Biochemist: The target is a bacterial metal-sulfur cluster assembly factor, possibly just one domain of it, and the binder is an antibody Fv.

Target: MNQNKLQKANPMNEAEVREVLKTVVDPEIGINIVDLGLIYKIETQPDSIRVELTMTSPTCPLHQVIITQMEQILRQNFPDAKNIDSQLVWYPPWSPDMMSDEAKSRLGWGL

Starting design: VH: EVKLVESGGGLGQPGGSLRLSCATSGFKLIYKLMNWARQPPGKALEWLGFIRPALLGFTTEYSASVKGRFTISRDNSQGILYLQMNTLRAEDSATYYCARMLGGPDSYWGQGTSVTVSS VL: DVLMTQTPLSLPVSLGDQASISCRFSQSLVDSEGNDFLEWYLQKSGQSPKLLIYKASNRASGVPDRFSGSGSGTDFTLKISRVEAEDLGVYYCFQSLKLPYTFGGGTKLEIK

Backbone model:
């Protein structure tokens, strides 16, 4: 019996997944992907997590690094998720207004 | 290691100009909000303004005390932040700091450069 | 503009005392997400400012746990549970919610 079957897993709901994703930091901007407003949609099923995310620019070369980190942290925190799917989406286009107030303050936007 | 080093301070004349530089290292300037602040001798710190990172179009904001007289700019390839100080006044005499600050657990300040505006 | 009052201007202490410094604002510094955009800095003689506290209550990297920030909205307090010689200097609060950003007038922590 593996360790995941013996442990009480974190609840697999949108709020808990979103909280875990705050540990994924854009390596150049230095702000986590949730506060940057990059997470458009989180869907959970009993054994799966699906995340729709975007980037601050269509030409950003860092999308694969961020996706890899996101999938790794989700596997670590949600052992019951047998499938983790990340989908890069471009609509609506990202804008600075999608950032959290913390991220806006750190970047001096709209204050 | 993040490091900020101001230079270009010295003696200025009322109505004249000075340009201060802030050499940055240990991070990519293009991605960071950067601030200038000053402190007249024996007085409180004063925030002067900032320049936003590339993500937000390099736009600037200023305190009322310097708006229209001072301009913040940057050279991202060399990693240098600038403060252009025009129409100098005696009350601009202060130690000037560049800083990477706001909203996070880390704050980086240079050692400062002194500006004296003689009357 | 956000009006700010930092008190006291001077705070004479003996080493080992508790110290308390206050900042009050004319407008709330809390955002819609519950974060207070209030920072505390220490500036020792001849040095540049150093961040102690960000978002009102979070200690910056390397700051000892004898420093604590509290308060929310319009009233904020920095406390030092046991003052040490290295804590002497001028303390500033700083608000970064509303432009123009502003420092408090400073509190000089000094030996009696």
């Amino acid at each position: 019996m593996n360790q995941n079957k013996l442990q009480k897993a974190n609840p697999m709901n949108e709020a808990e997944v979103r909280e875990v994703l705050k540990t994924v930091v854009d390596p150049e901007i230095g702000i986590n992907i949730v506060d940057l407003g990059l997470i458009y949609k989180i869907e959970t099923q009993p054994d799966s997590i699906r995340v729709e995310l975007t980037m601050t620019s269509p030409t950003c070369p860092l999308h694969q690094v961020i996706i890899t980190q996101m999938e790794q942290i989700l596997r670590q925190n949600f052992p019951d998720a047998k499938n983790i799917d990340s989908q890069l989406v471009w609509y609506p286009p990202w804008s600075p207004d999608m950032m959290s107030d913390e991220a806006k303050s750190r970047l001096g936007w709209g204050l | 290691e993040v490091k900020l080093v101001e230079s270009g301070g010295g003696l200025g004349q009322p109505g004249g100009s000075l340009r201060l530089s802030c050499a940055t290292s240990g991070f990519k300037l293009i991605y960071k909000l950067m601030n200038w602040a000053r402190q007249p001798p024996g007085k409180a710190l004063e925030w002067l303004g900032f320049i936003r990172p590339a993500l937000l179009g390099f736009t600037t904001e200023y305190s009322a005390s310097v708006k229209g007289r001072f301009t913040i700019s940057r050279d991202n390839s060399q990693g240098i932040l600038y403060l252009q100080m025009n129409t100098l006044r005696a009350e601009d005499s202060a130690t000037y700091y560049c800083a990477r600050m706001l909203g996070g657990p880390d704050s980086y300040w240079g050692q400062g450069t002194s500006v004296t505006v003689s009357s | 503009d956000v009006l700010m009052t930092q008190t006291p201007l001077s705070l004479p202490v003996s080493l080992g005392d508790q110290a308390s410094i206050s900042c009050r604002f004319s407008q709330s510094l809390v955002d819609s997400e519950g974060n207070d955009f209030l920072e505390w800095y220490l500036q020792k003689s001849g040095q540049s400012p150093k961040l102690l506290i960000y978002k009102a209550s979070n200690r910056a990297s390397g700051v000892p746990d004898r420093f604590s920030g509290s308060g929310s909205g319009t009233d904020f307090t920095l406390k030092i549970s046991r003052v040490e010689a290295e804590d002497l200097g001028v303390y500033y609060c700083f608000q970064s919610l509303k432009l123009p950003y502003t420092f408090g007038g400073g509190t000089k922590l000094e030996i009696k």

Where is the site?

Structural biologist: It combines loops around E28, I29, T56 and W94 with a partly helical stretch from P96 to L111. Unprefixed residues are the target's; H: and L: mark the antibody's heavy and light chains, numbered sequentially along each. Every structure and outcome here is computed, with no measurement behind it. Each variant is compared with the reference, the best design so far.

Biochemist: What does H:R52N + H:G104E do?

Structural biologist: It ranks far lower than the start. H:R52, in CDR-H2, lies against G108 and hydrogen-bonds to its backbone, while H:G104, in CDR-H3, only grazes R106. Asparagine may be too short to keep that bond, but the variant has no reliable pose, and either change could be responsible.

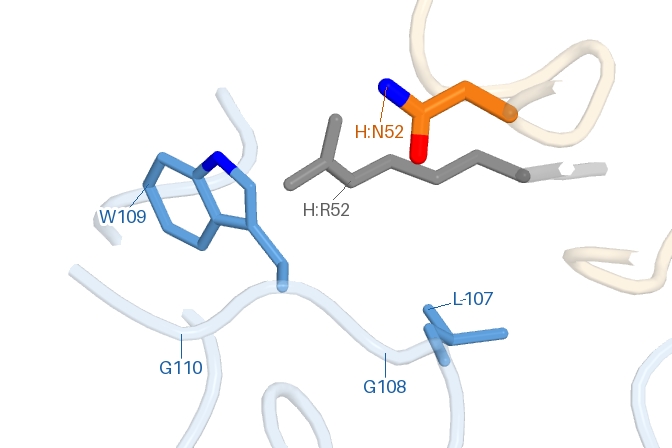
H:R52N beside L107, G108 and W109, with the old side chain gray, the new one orange and target residues blue. Here and below, any dashes link polar atoms that lie close in one sampled model; the description keeps to bonds found in a majority of the models.

Biochemist: And H:F50R?

Structural biologist: The modelled interaction gets weaker. The CDR-H2 ring rests on G108, where the lack of a side chain exposes flat backbone. A flexible, charged arginine plausibly covers that poorly, though its placement is uncertain.

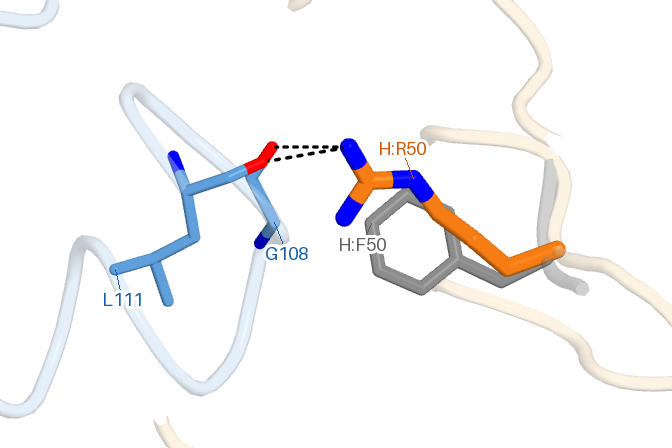
H:F50R with G108 and L111.

Biochemist: How does H:R52I + H:L102G fare?

Structural biologist: It is far inferior by the score, with no dependable pose. Isoleucine cannot supply arginine's hydrogen bond to G108. Glycine removes a leucine that only brushes S105 and R106, and may also loosen CDR-H3, so the cause stays ambiguous.

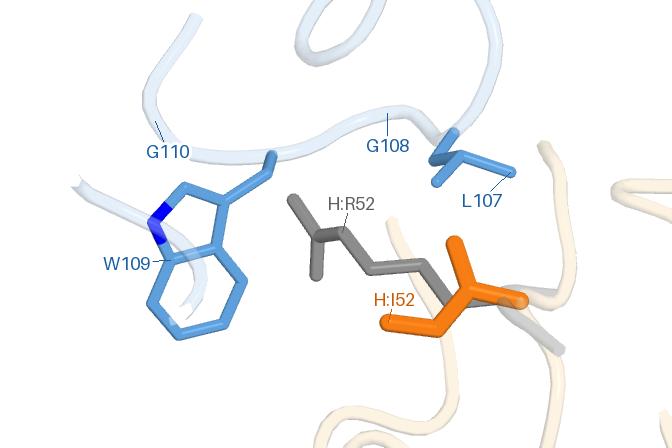
H:R52I near L107, G108 and W109, with the variant overlaid on the reference pose.

Biochemist: What about H:L102D?

Structural biologist: It is expected to enhance affinity and becomes the reference. Where leucine hardly reached the target, aspartate sits against R106 and forms a salt bridge, the likely source of the gain. Elsewhere, H:Y31 picks up I29, and L:E33 hydrogen-bonds to the E102 backbone.

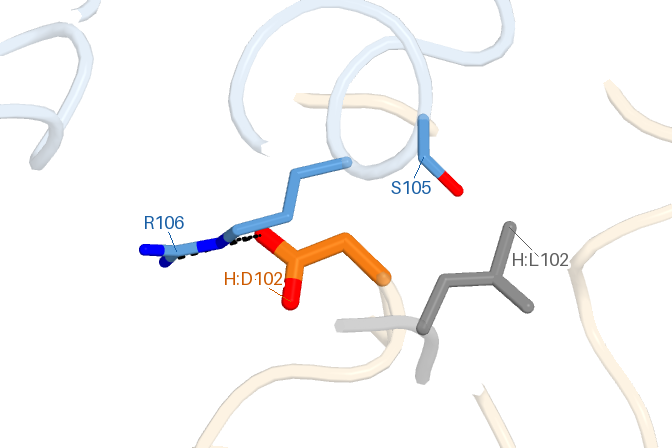
H:L102D with S105 and R106.

Biochemist: And H:L33Q + H:D102L?

Structural biologist: That ranks lower. In CDR-H1, glutamine keeps leucine's contact with L107 and adds a hydrogen bond to the R106 backbone. But restoring leucine at H:102 gives up the salt bridge, and H:K32 loses a bond to the E28 backbone. Whatever glutamine contributes, it apparently cannot make up the difference.

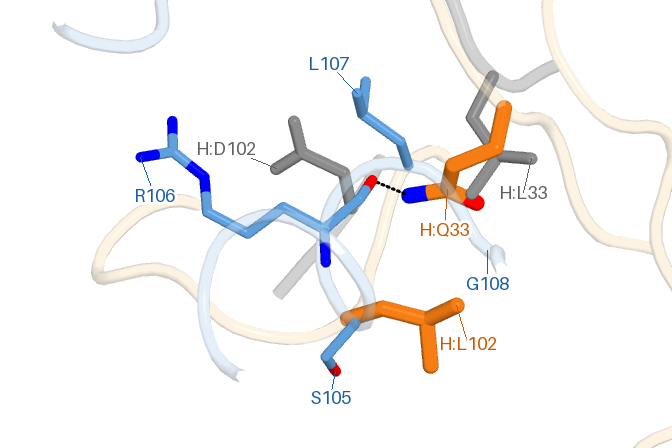
H:L33Q + H:D102L with S105, R106, L107 and G108.

Biochemist: What happens with H:K28Y + H:L56W?

Structural biologist: The modelled interaction gets much weaker. Tyrosine cannot reproduce the salt bridge from H:K28, in CDR-H1, to E28. In CDR-H2, H:L56 nestles among P96, L107 and W109, where tryptophan may be too bulky. Without a trustworthy pose, both explanations remain guesses.

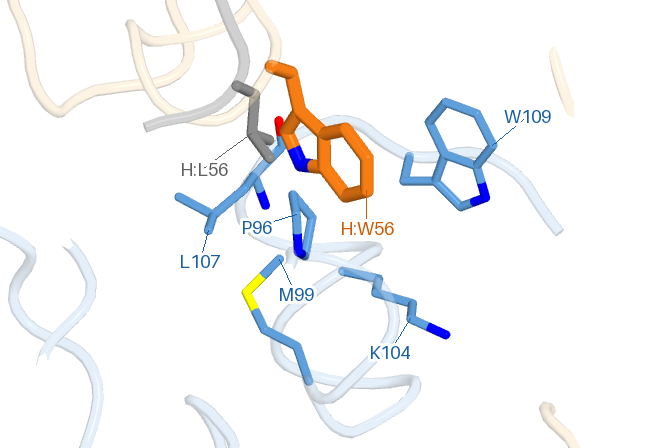
H:L56W among P96, M99, L107 and W109.

Biochemist: And H:L56G + H:D102L?

Structural biologist: This pair is expected to reduce affinity greatly. Glycine leaves P96 and L107 and scarcely reaches W109, while the R106 salt bridge disappears again. H:R52 and H:P53 find new contacts with L107, but these seem not to offset the combined losses.

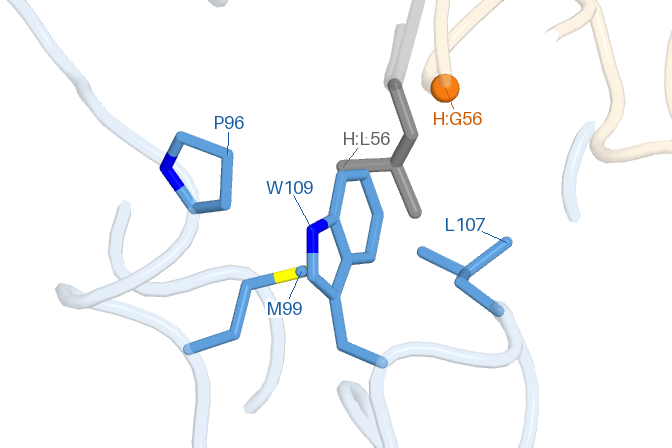
H:L56G with P96, M99, L107 and W109.

Biochemist: What does H:L56N do by itself?

Structural biologist: It is inferior by the score. Asparagine keeps W109 but loses P96 and L107. It is close to leucine in size yet polar, so I infer that this patch prefers a hydrophobic side chain.

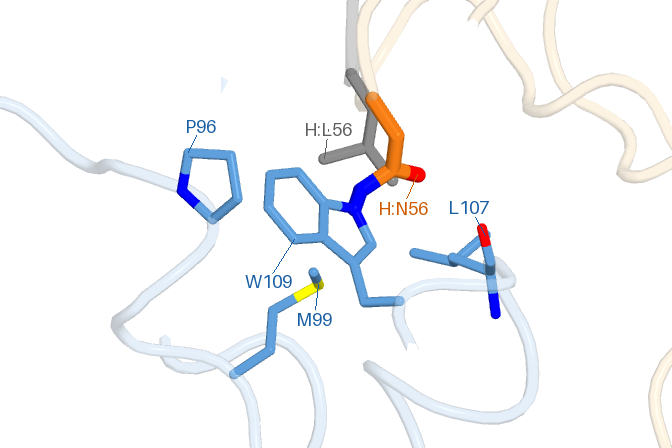
H:L56N with P96, M99, L107 and W109.

Biochemist: How about H:Y31L + H:D102F?

Structural biologist: It ranks much lower. Tyrosine in CDR-H1 spans E28 and I29, whereas leucine touches only E28, and the nearby salt bridge from H:K28 to E28 is lost. Phenylalanine gives up the R106 pairing and just skims S105. Charge pairs vanish in separate places, so I cannot apportion the drop.

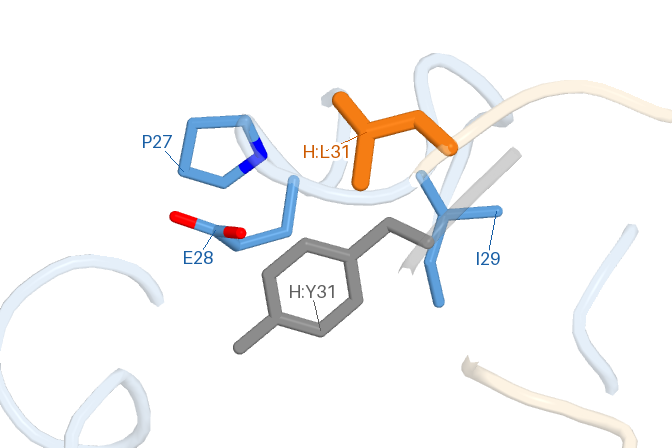
H:Y31L beside P27, E28 and I29.

Biochemist: What about L:D31L + L:F37L?

Structural biologist: The modelled interaction gets stronger, and both CDR-L1 changes enter the reference. L:D31 sat close to D101, acid against acid; leucine removes that like charge and contacts D101 and S105. At L:37, the smaller leucine leaves E102 and only grazes S105. Relief of repulsion is a plausible explanation, but neither change appears alone.

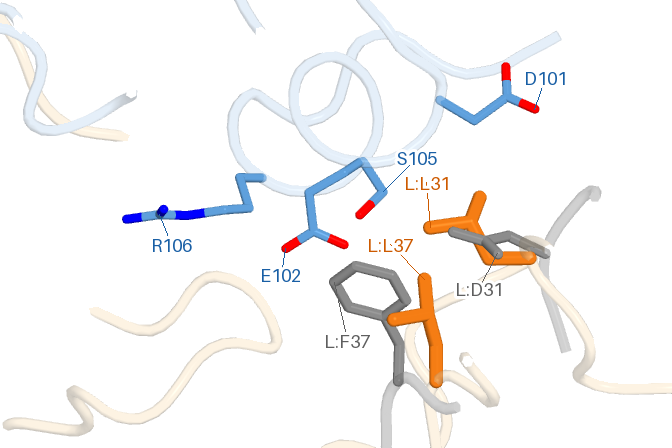
L:D31L + L:F37L with D101, E102, S105 and R106.

Biochemist: And H:L55F + H:D102E?

Structural biologist: It is superior by the score, so both changes carry forward. Leucine in CDR-H2 touched T56 and W94; phenylalanine keeps those and reaches I29, L36 and L107, a largely hydrophobic pocket suited to a ring. H:R52 also gains a bond to the L107 backbone. Glutamate stays acidic but loses the salt bridge, hardly touching R106. The contacts suggest better pocket filling, without separating the two changes.

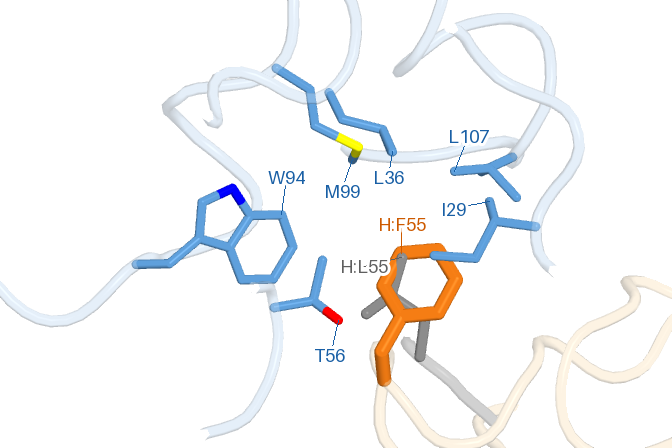
H:L55F among I29, L36, T56, W94 and L107.

Biochemist: What does H:R52A do?

Structural biologist: It is expected to reduce affinity sharply, and no reliable pose emerges. In the reference, arginine hydrogen-bonds to the backbones of L107 and G108 and lies along W109. Alanine has neither the reach nor the side-chain donors. As a lone change, it shows that the prediction depends on this arginine, consistent with the asparagine and isoleucine variants.

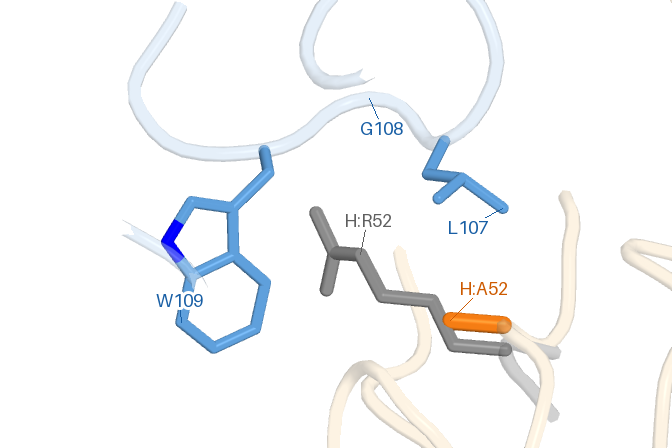
H:R52A near L107, G108 and W109, with the variant overlaid on the reference pose.

Biochemist: And H:E102D + L:L99I?

Structural biologist: It ranks about level, so the reference stays. Aspartate restores the R106 salt bridge, while isoleucine in CDR-L3 only brushes G108, as leucine did. The contacts do not explain why regaining the bridge brings no net benefit.

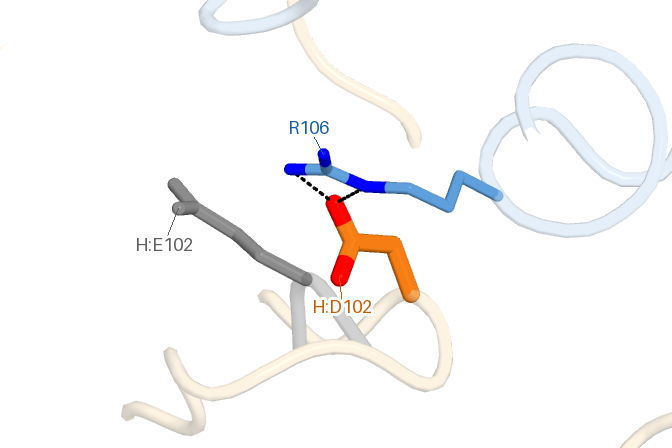
H:E102D with R106.

Biochemist: What about H:Y31L + H:F55I?

Structural biologist: The modelled interaction gets far weaker. Isoleucine keeps most of the ring's partners but falls short of L36. Leucine at H:31 still touches E28 and I29, yet H:K28 and H:K32 lose their hold on E28, as in the earlier H:Y31L variant. Tyrosine may help position that loop, though poorer pocket filling could matter too.

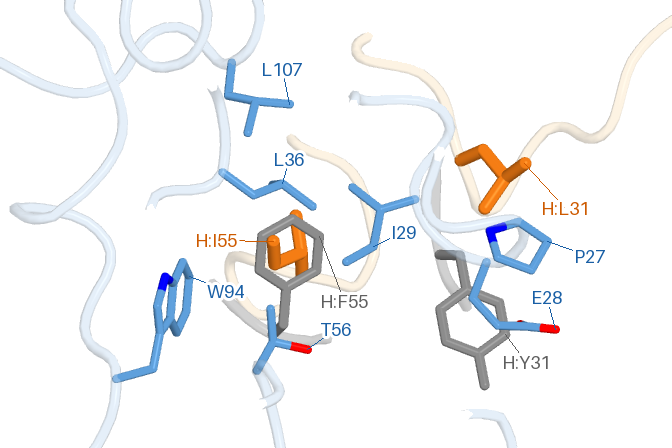
H:Y31L + H:F55I with E28, I29, L36, T56, W94 and L107.

Biochemist: And H:R52F + H:L56Y?

Structural biologist: It is much inferior by the score and cannot be placed with confidence. Phenylalanine lacks arginine's donors for the L107 and G108 backbone, and tyrosine may crowd leucine's place among P96, L107 and W109. Losing arginine could suffice, so this says little about tyrosine.

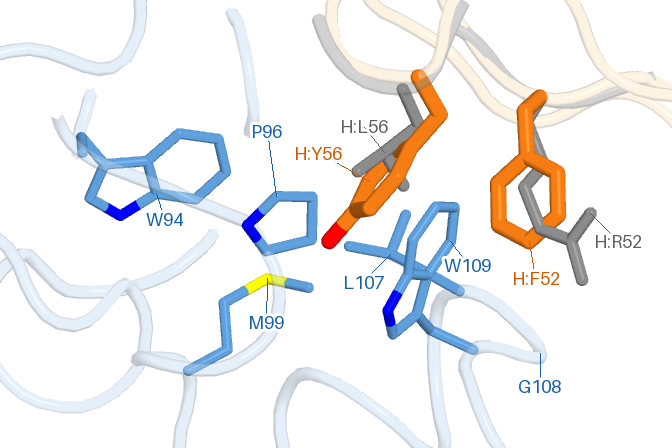
H:R52F + H:L56Y near P96, L107, G108 and W109, with the variant overlaid on the reference pose.

Biochemist: Which design is best overall?

Structural biologist: The one carrying H:L55F + H:L102E + L:D31L + L:F37L relative to the start. It ranks far higher than the starting design, although its predicted interface is only moderately confident.

Final design: VH: EVKLVESGGGLGQPGGSLRLSCATSGFKLIYKLMNWARQPPGKALEWLGFIRPAFLGFTTEYSASVKGRFTISRDNSQGILYLQMNTLRAEDSATYYCARMEGGPDSYWGQGTSVTVSS VL: DVLMTQTPLSLPVSLGDQASISCRFSQSLVLSEGNDLLEWYLQKSGQSPKLLIYKASNRASGVPDRFSGSGSGTDFTLKISRVEAEDLGVYYCFQSLKLPYTFGGGTKLEIK

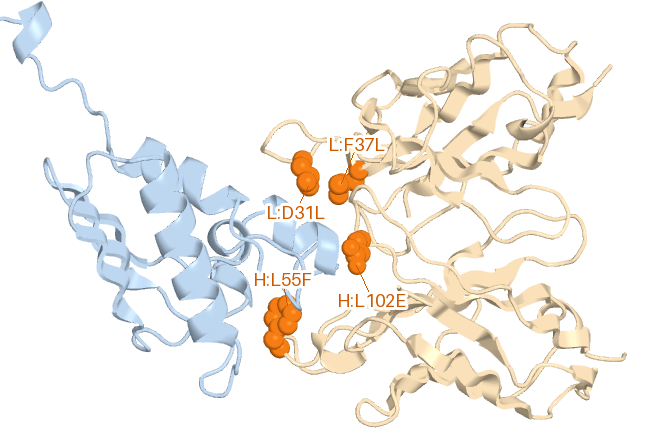
The whole final complex, with the target pale blue, the binder pale orange and side chains that differ from the start as orange spheres.

Biochemist: So what does this target want from a binder?

Structural biologist: The predictions favor an interface centered on CDR-H2. Single changes support arginine at H:52 to bond with the L107 and G108 backbone, phenylalanine at H:50 over G108, and hydrophobic leucine at H:56 against P96, L107 and W109. They also support an acid at H:102 near R106: aspartate improves on leucine, and glutamate appears acceptable in the best design.

Paired changes, which are less conclusive, favor phenylalanine at H:55 in the pocket by I29, L36 and W94, with H:Y31 and positively charged H:K28 holding the E28 loop. On the light chain, they favor a neutral residue at L:31 near D101, while the retained L:K55 pairs with E102.

The predictions argue against replacing H:R52, putting a positive charge at H:50, or making H:56 polar. More tentatively, they discourage very small or bulky residues at H:56, smaller aliphatic replacements for the rings at H:31 and H:55, and an acid at L:31 facing D101.